# Changes to a minibinder against a Pseudomonas pentapeptide repeat-containing protein

The target was a pentapeptide repeat-containing protein from Pseudomonas.

Target sequence: MADEHATESKPILATGLRLNTGEEMNLHPALTTEQLDQLRDRWTTPAGRELVTRLIKIWQADSQGWREVAAEIPETDVEAADPGVLADLRGLAMTNVKLRGAMLPYADLSYASFHLCDMEEIRFQGSKLSEAVFCKCNLKRSDLLQVVADHSILDRCDMDDAVLIDADFRSSWIRGVHLPRAVMDEADLRDSRIEYVVLDDARMLNTQFPVGFDPTSGFGS

Starting binder sequence: HITKKLSKKELIEEKNKAEKRFEKLEKKFEKKPNEEGQKYFFKMLETMSRFGLLLDKLDASDDEEITEMLKDPMLEQVNKMYDLLEKLEKAL

Predicted structure:
Amino acid sequence: MADEHATESKPILATGLRLNTGEEMNLHPALTTEQLDQLRDRWTTPAGRELVTRLIKIWQADSQGWREVAAEIPETDVEAADPGVLADLRGLAMTNVKLRGAMLPYADLSYASFHLCDMEEIRFQGSKLSEAVFCKCNLKRSDLLQVVADHSILDRCDMDDAVLIDADFRSSWIRGVHLPRAVMDEADLRDSRIEYVVLDDARMLNTQFPVGFDPTSGFGS
Amino acid sequence: HITKKLSKKELIEEKNKAEKRFEKLEKKFEKKPNEEGQKYFFKMLETMSRFGLLLDKLDASDDEEITEMLKDPMLEQVNKMYDLLEKLEKAL
């Protein structure tokens, strides 16, 4: 008689990115243009594009094994923050892809870019999204629990009913984003630029907003 | 780094670097819009975001002289960058 439930593996500590919650304002030191290009360009080679195609198919099929496929991307000189803990998807870019309900927890999506993607109910729990760009994406009912998204851009995204509990959006740019009924308890939006947002019925217990932003108006003009 | 306090000289240098990079990326987009347009579009978005964060650093500055010199031109530039990106987005 084997008790495999007693050996339930503990989640990878992607939230370890959150252990430095004190005065660590710059979790994302500025990369050089050459370093950023290394992360982005590796996905644009013929082999890189083939990997993106395979990843998309796995995510659309709600299948396991995407972490092993992601590990096939060539290494770069740019050291990952938590090798072996977060799957390295840094610099990944997609446009007009359907990823409804995809499971991407504990991924390093720093410098990733998503444009016109349907990401309704996508799960990014515990992922790193530093300097990621979401432009015109459907993020309704997405799970962004404990994400690290400092210096990110959210531009004209639908985030109705999204979960942003404990999310780190410091120094981000949030423009034209719908967040009605979003749960933003404990989220950190300090030093962000927030413009033209809808926050109707959002929950904001202990949410930290940038200086001069009035969450009851939904505008930080 | 952009998240720390910048001197007047550093602010002007970072502003000029971002403007030059944005223009360079636009030219690259125009040369290969079908093959690499998405790549350059997102690099331009990132460059605009970093330029906007410099504007936030300017707003937080105690230096009235540099604020009066740069605020309105930088606001105008951010709007121009945004408008251009909207136009290029339609070409993707």

All structures and binding effects described here were predicted by computation, not measured.

## Design 1: F42K/E46G/E89K

In the starting binder, Phe42 on helix 2 lay against target Ser113, Phe114, His115 and Val133, while Glu46 paired with target Arg40. Glu89 on helix 3 engaged target His115, Lys136 and Arg156.

Replacing all three gave a design that underperformed the starting binder in silico. No reliable binding arrangement emerged, plausibly because aromatic packing and salt bridges were removed together. The starting binder remained the reference, the best design so far and the basis for the next change.

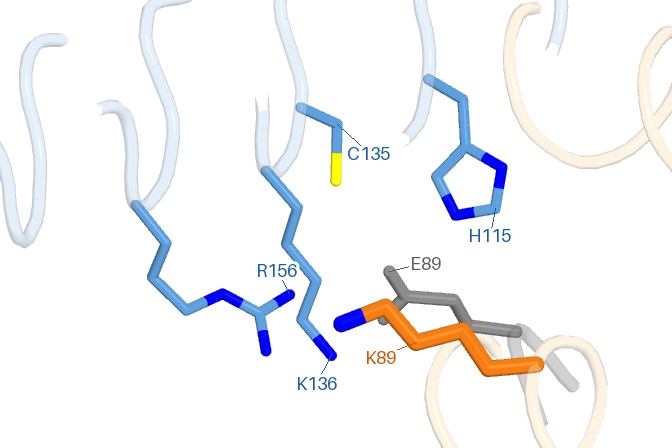
E89K, laid onto the earlier pose near target His115, Lys136 and Arg156, with the old side chain gray, the new one orange and target residues blue. In every panel, a dashed line is a polar contact in that particular model; some don't hold up in repeat predictions, and the text doesn't count them.

## Design 2: Q77E

Binder Gln77, on helix 3, had no steady contact with the target. With glutamate there, the design roughly matched the reference in silico. Glu77 also found no partner, and although binder Gln38 gained a hydrogen bond to target His115, the change was not kept.

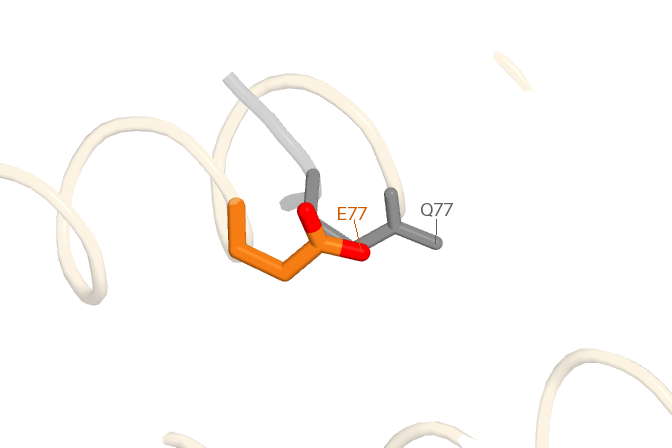
Q77E, with no target residue near enough to be drawn.

## Design 3: L92I

The binder's terminal residue, Leu92, rested against target His115. Exchanging it for isoleucine made little difference in silico. The binder shifted, but Ile92 still met His115, suggesting that either isomer could supply this contact. The reference stood.

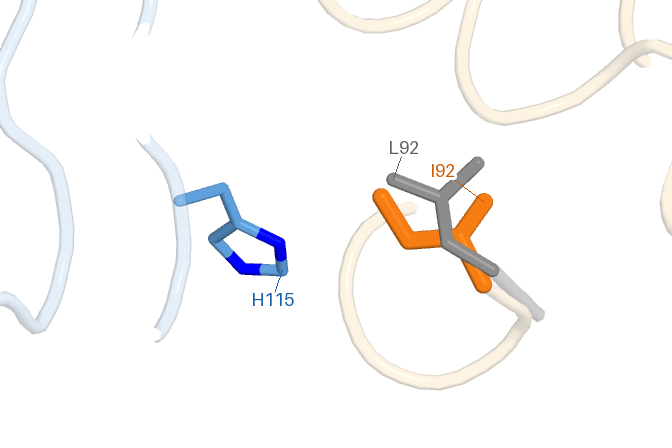
L92I beside target His115.

## Design 4: L45K

Leu45, on binder helix 2, grazed target Val133, Cys135 and Ile153. The lysine variant underperformed in silico and was discarded. It could not be placed confidently, probably because these nonpolar neighbors offered little compensation for stripping water from a charged group.

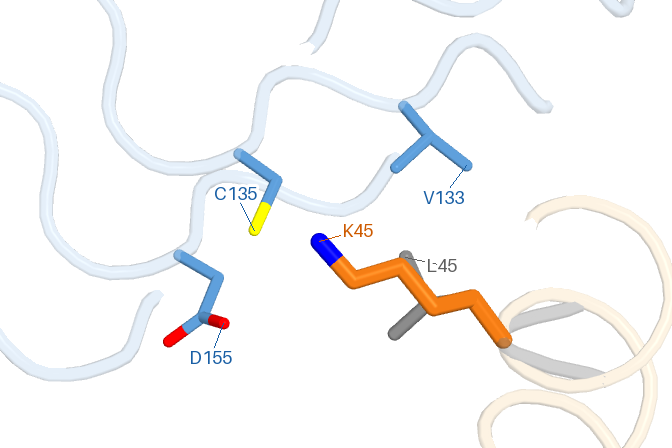
L45K, laid onto the earlier pose near target Val133, Cys135 and Asp155.

## Design 5: Q38K/E86Q/E89Y

Binder Gln38 on helix 2 touched target Thr95. On helix 3, Glu86 paired with target Arg156, and Glu89 engaged target His115, Lys136 and Arg156.

Together, the changes underperformed in silico and were dropped. No dependable pose was found. Removing acids opposite a basic patch was a likely cause, although the effect of Q38K could not be separated.

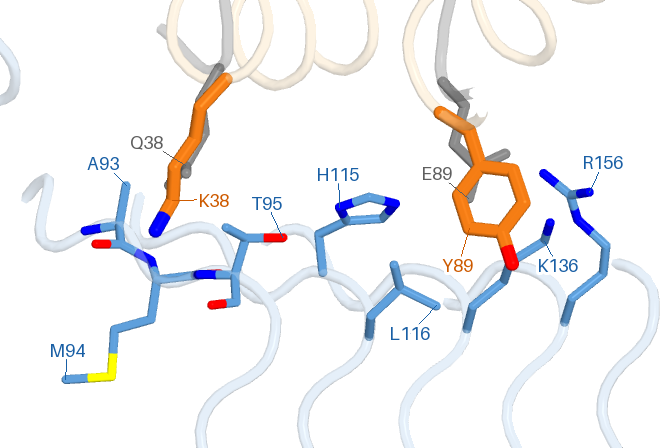
E89Y and Q38K, laid onto the earlier pose near target Thr95, His115, Lys136 and Arg156.

## Design 6: L45I

Binder Leu45, lightly touching target Val133, Cys135 and Ile153, was changed to isoleucine. In silico the design ran about level with the reference and was not adopted. Its pose was uncertain, so the contrast with lysine only tentatively suggested a preference for nonpolar side chains here.

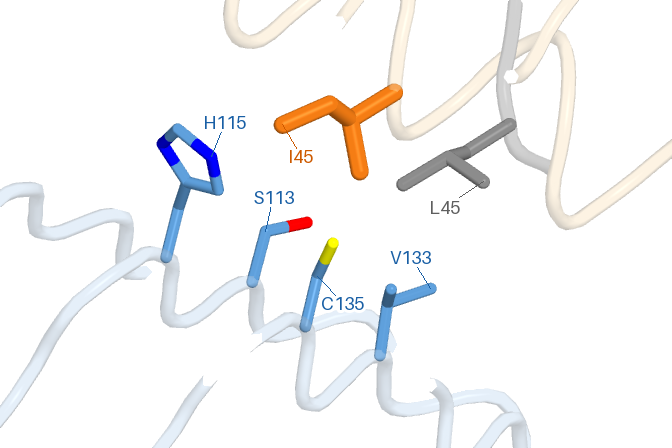
L45I near target Ser113, His115, Val133 and Cys135.

## Design 7: K43V

Lys43, on binder helix 2, formed a salt bridge with target Asp37 and lay against target Arg40. The valine variant outperformed the reference in silico and replaced it.

Val43 only brushed Arg40, and the binder moved. Binder Lys39 took over the bridge to Asp37 and binder Phe41 met target Cys135, while binder Phe42 and Val78 lost contact with target Phe114 and Trp173, respectively. The gain may have come from this repositioning more than from valine's own contact.

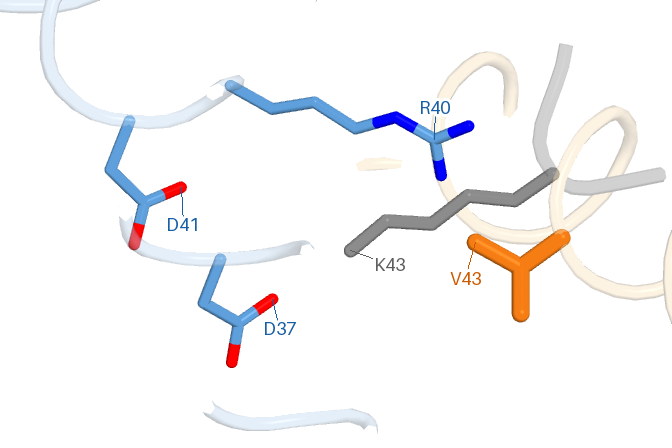
K43V near target Asp37, Arg40 and Asp41.

## Design 8: T3R/K4L/K5R

In the reference's N-terminal loop, Thr3 hydrogen-bonded to the backbone of target Glu24, a residue that binder Lys4 and Lys5 only skimmed. The triple change performed much like the reference in silico and was not retained. Binder Leu4 settled against target Leu27, but both arginines made only glancing contacts, which apparently added little.

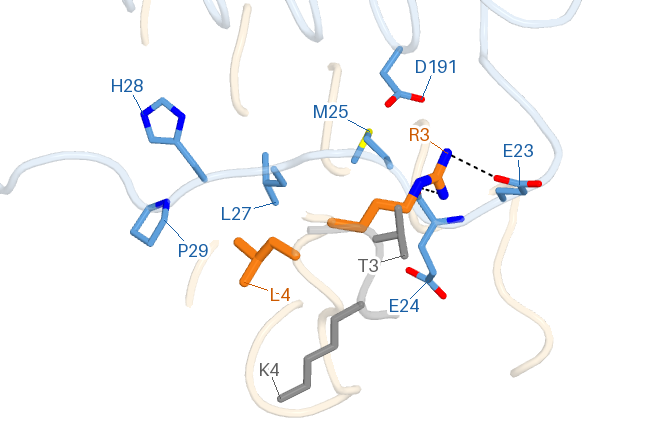
T3R and K4L near target Glu24, Met25 and Leu27, with the old binder laid onto the new pose.

## Design 9: L84N

Leu84, on binder helix 3, made no lasting contact with the target. With asparagine in its place, the design underperformed by a wide margin in silico and was rejected. Its placement was unreliable, and interface contacts did not explain the loss. Asparagine, a poor helix former, may have disturbed the binder's own structure in this sequence context.

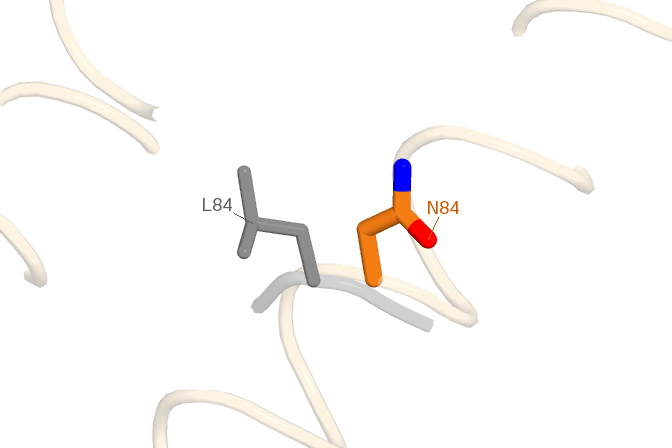
L84N, laid onto the earlier pose, with no target residue close enough to be drawn.

## Design 10: F41I

Phe41, on binder helix 2, lay against target Cys135. Isoleucine there greatly underperformed in silico, so phenylalanine stayed. No convincing pose remained, perhaps because the shorter, branched side chain could not reproduce the ring's reach and flat packing surface.

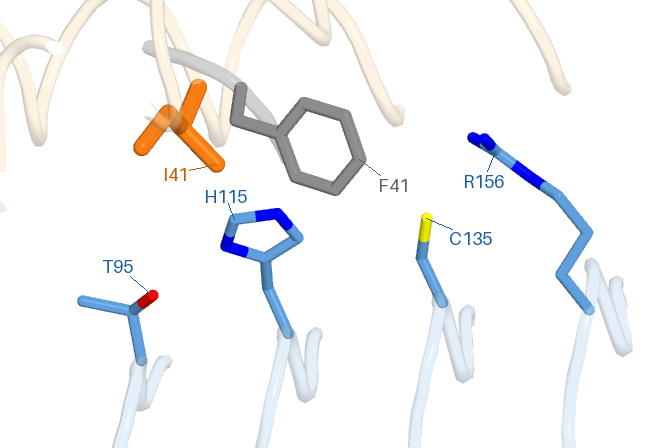
F41I near target Thr95, His115, Cys135 and Arg156.

## Design 11: T3N/T67V

Binder Thr3 touched target Glu24 and hydrogen-bonded to its backbone, whereas Thr67 on helix 3 had no steady target partner. Changed together, they yielded a design that outperformed the reference in silico and was carried forward.

Binder Asn3 now lay against target Asn26, and binder Val67 still lacked a partner. Either the new loop contact or an effect within the binder could have been responsible.

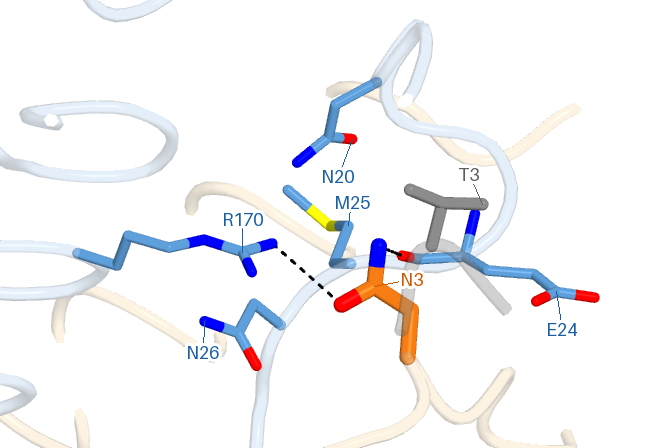
T3N near target Glu24, Met25 and Asn26.

## Design 12: N3Y/K4Y/Q38L/F42H

Binder Asn3 touched target Asn26, and binder Lys4 grazed target Glu24. On helix 2, Gln38 hydrogen-bonded to target Thr95, and Phe42 covered target Ser113, His115 and Val133.

This combination underperformed in silico and was set aside. In a shifted pose, binder Tyr3 reached target Arg18. The binder's Leu38 could not keep the Thr95 hydrogen bond, and its His42 bonded to Ser113 but left His115. Those losses may have outweighed the gains, though no change was tested alone.

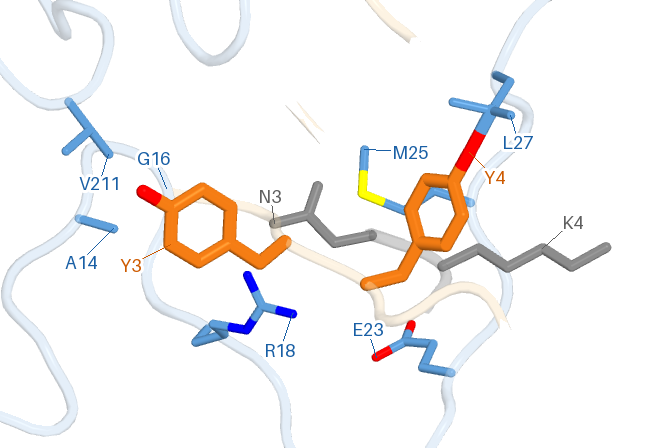
N3Y and K4Y near target Arg18, Met25 and Leu27, with the old binder laid onto the new pose.

## Design 13: L53Y

Leu53, on binder helix 2, sat against target Leu27 and Ser171. In silico, the tyrosine variant underperformed severely, leaving the reference unchanged. No trustworthy pose was obtained, possibly because the broad, rigid ring did not fit the space that leucine had occupied.

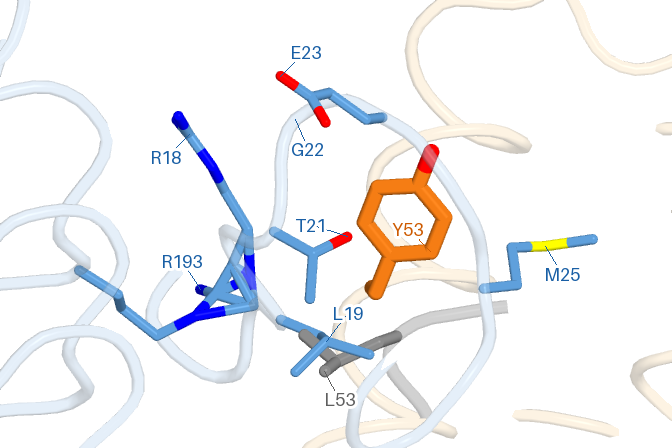
L53Y near target Leu19, Thr21, Met25 and Arg193.

## Design 14: L53K

The same binder residue, Leu53, in contact with target Leu27 and Ser171, was changed to lysine. This design outperformed the reference by a wide margin in silico and succeeded it.

Lys53 hydrogen-bonded to the backbone of Ser171, and the binder shifted so that helix 1 engaged. Binder Glu26 took over from Glu89 in pairing with target Lys136 and Arg156, and binder Phe29 met target His115. A slender, flexible hydrogen-bond donor probably favored an arrangement that neither leucine nor tyrosine supported.

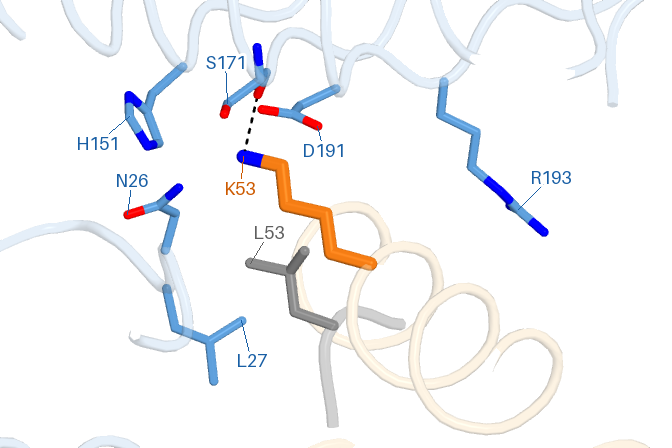
L53K near target Leu27, His151, Ser171 and Asp191.

## Design 15: V43K/I66E/K80E

Binder Val43 made slight contact with target Arg40. On helix 3, Ile66 grazed target Leu19, and Lys80 had no steady partner. The three changes together outperformed the reference in silico, and all were kept.

Restored binder Lys43 reclaimed target Asp37 from binder Lys39. Binder Glu66 and Leu70 rested against target Leu19 and Met25, respectively. No single change could be credited, but since valine had earlier beaten lysine, the preference at position 43 may have depended on the pose.

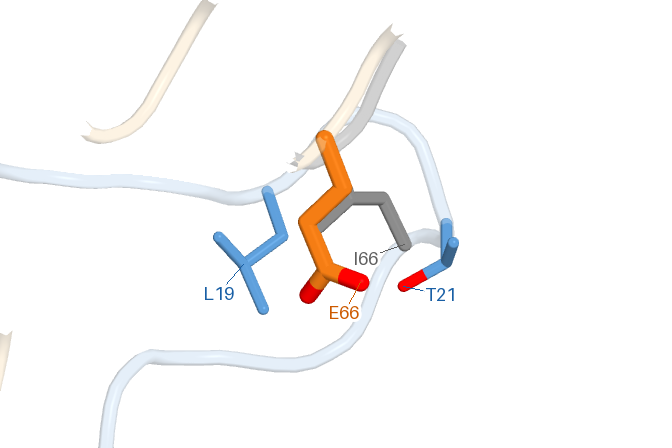
I66E near target Leu19 and Thr21.

## Design 16: F29E/F41Y/E65D

Binder Phe29 and Phe41 both touched target His115, with Phe41 also covering target Cys135. Glu65 on helix 3 hydrogen-bonded to target Asn20.

The design underperformed heavily in silico and was abandoned. In the binder, Glu29 scarcely reached His115, Tyr41 kept only Cys135, and the shorter Asp65 lost Asn20. Binder Glu30 also left His115, while binder Glu26 lost target Lys136 and lay near the like charge of target Asp155. Weakened packing around His115 was a plausible cause, though the changes were not separated.

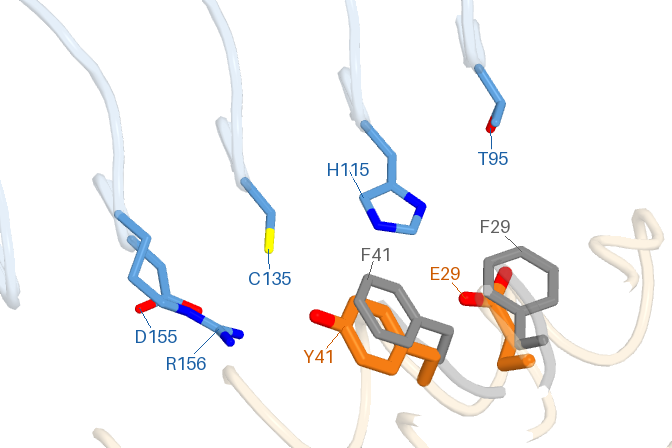
F41Y and F29E near target His115, Cys135, Asp155 and Arg156.

## Design 17: R21E/F29Y/V78I/L84N

Binder Phe29 lay against target His115, whereas Arg21 on helix 1 and Val78 and Leu84 on helix 3 had no steady target contacts. With all four changed, the design outperformed the reference in silico and took its place.

Binder Tyr29 preserved the ring contact with His115, and the other three still had no partners, so contacts did not explain the gain. L84N, very damaging alone in design 9, was tolerated here, perhaps because of the altered pose or the other sequence changes.

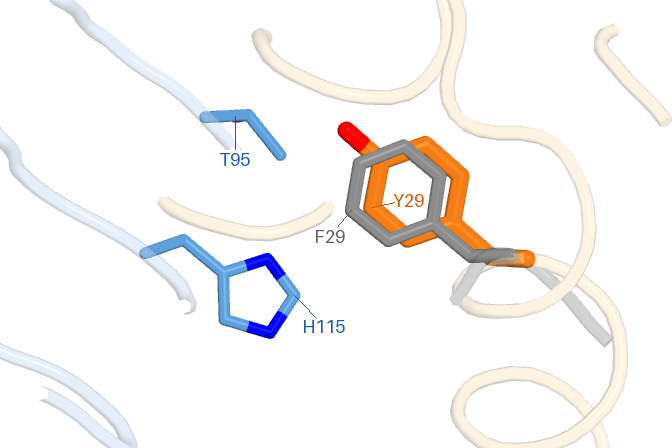
F29Y near target Thr95 and His115.

## The resulting binder

Design 17 was the best overall and far outperformed the starting binder in silico. It carried T3N/R21E/F29Y/L53K/I66E/T67V/V78I/K80E/L84N, and its interface was predicted with confidence.

Final binder sequence: HINKKLSKKELIEEKNKAEKEFEKLEKKYEKKPNEEGQKYFFKMLETMSRFGKLLDKLDASDDEEEVEMLKDPMLEQINEMYDNLEKLEKAL

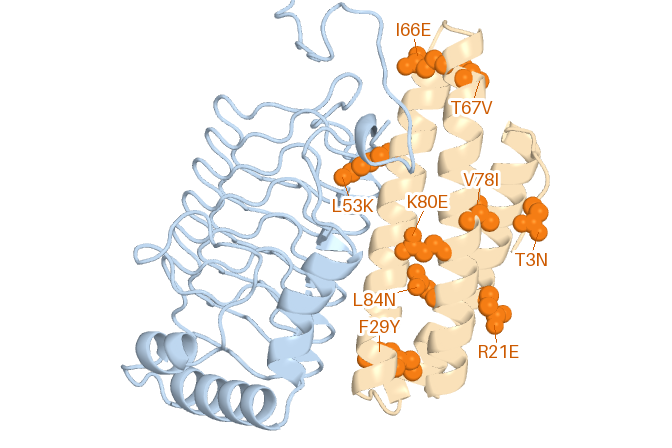
The whole final complex, with the target pale blue, the binder pale orange and side chains that differ from the start as orange spheres.

## What the predictions favored

The predictions favored a largely nonpolar face on binder helix 2. Its Phe41 and Phe42 covered the target surface around His115, Val133 and Cys135, its Leu45 met Cys135, and its Met48 and Ser49 lay against target Trp173. On helix 1, an aromatic ring at position 29, phenylalanine or tyrosine, suited His115.

Around this center, the models favored complementary charges. Binder Glu26 and Glu30 faced the target's Lys136 and Arg156 patch, while binder Glu35, Lys43, Glu46 and Asp56 paired with target Arg49, Asp37, Arg40 and Arg193, respectively. Binder Gln38 supplied a hydrogen bond to target Thr95. Lysine at binder position 53 gave the clearest predicted gain from a single change, although its backbone hydrogen bond was not among the final contacts.

The predictions disfavored lysine at binder position 45, isoleucine at 41 and tyrosine at 53, as well as combinations that stripped rings from target His115 or acids from the basic patch. Results at binder positions 43 and 84 appeared to depend on context, so such changes would merit retesting whenever the pose moved.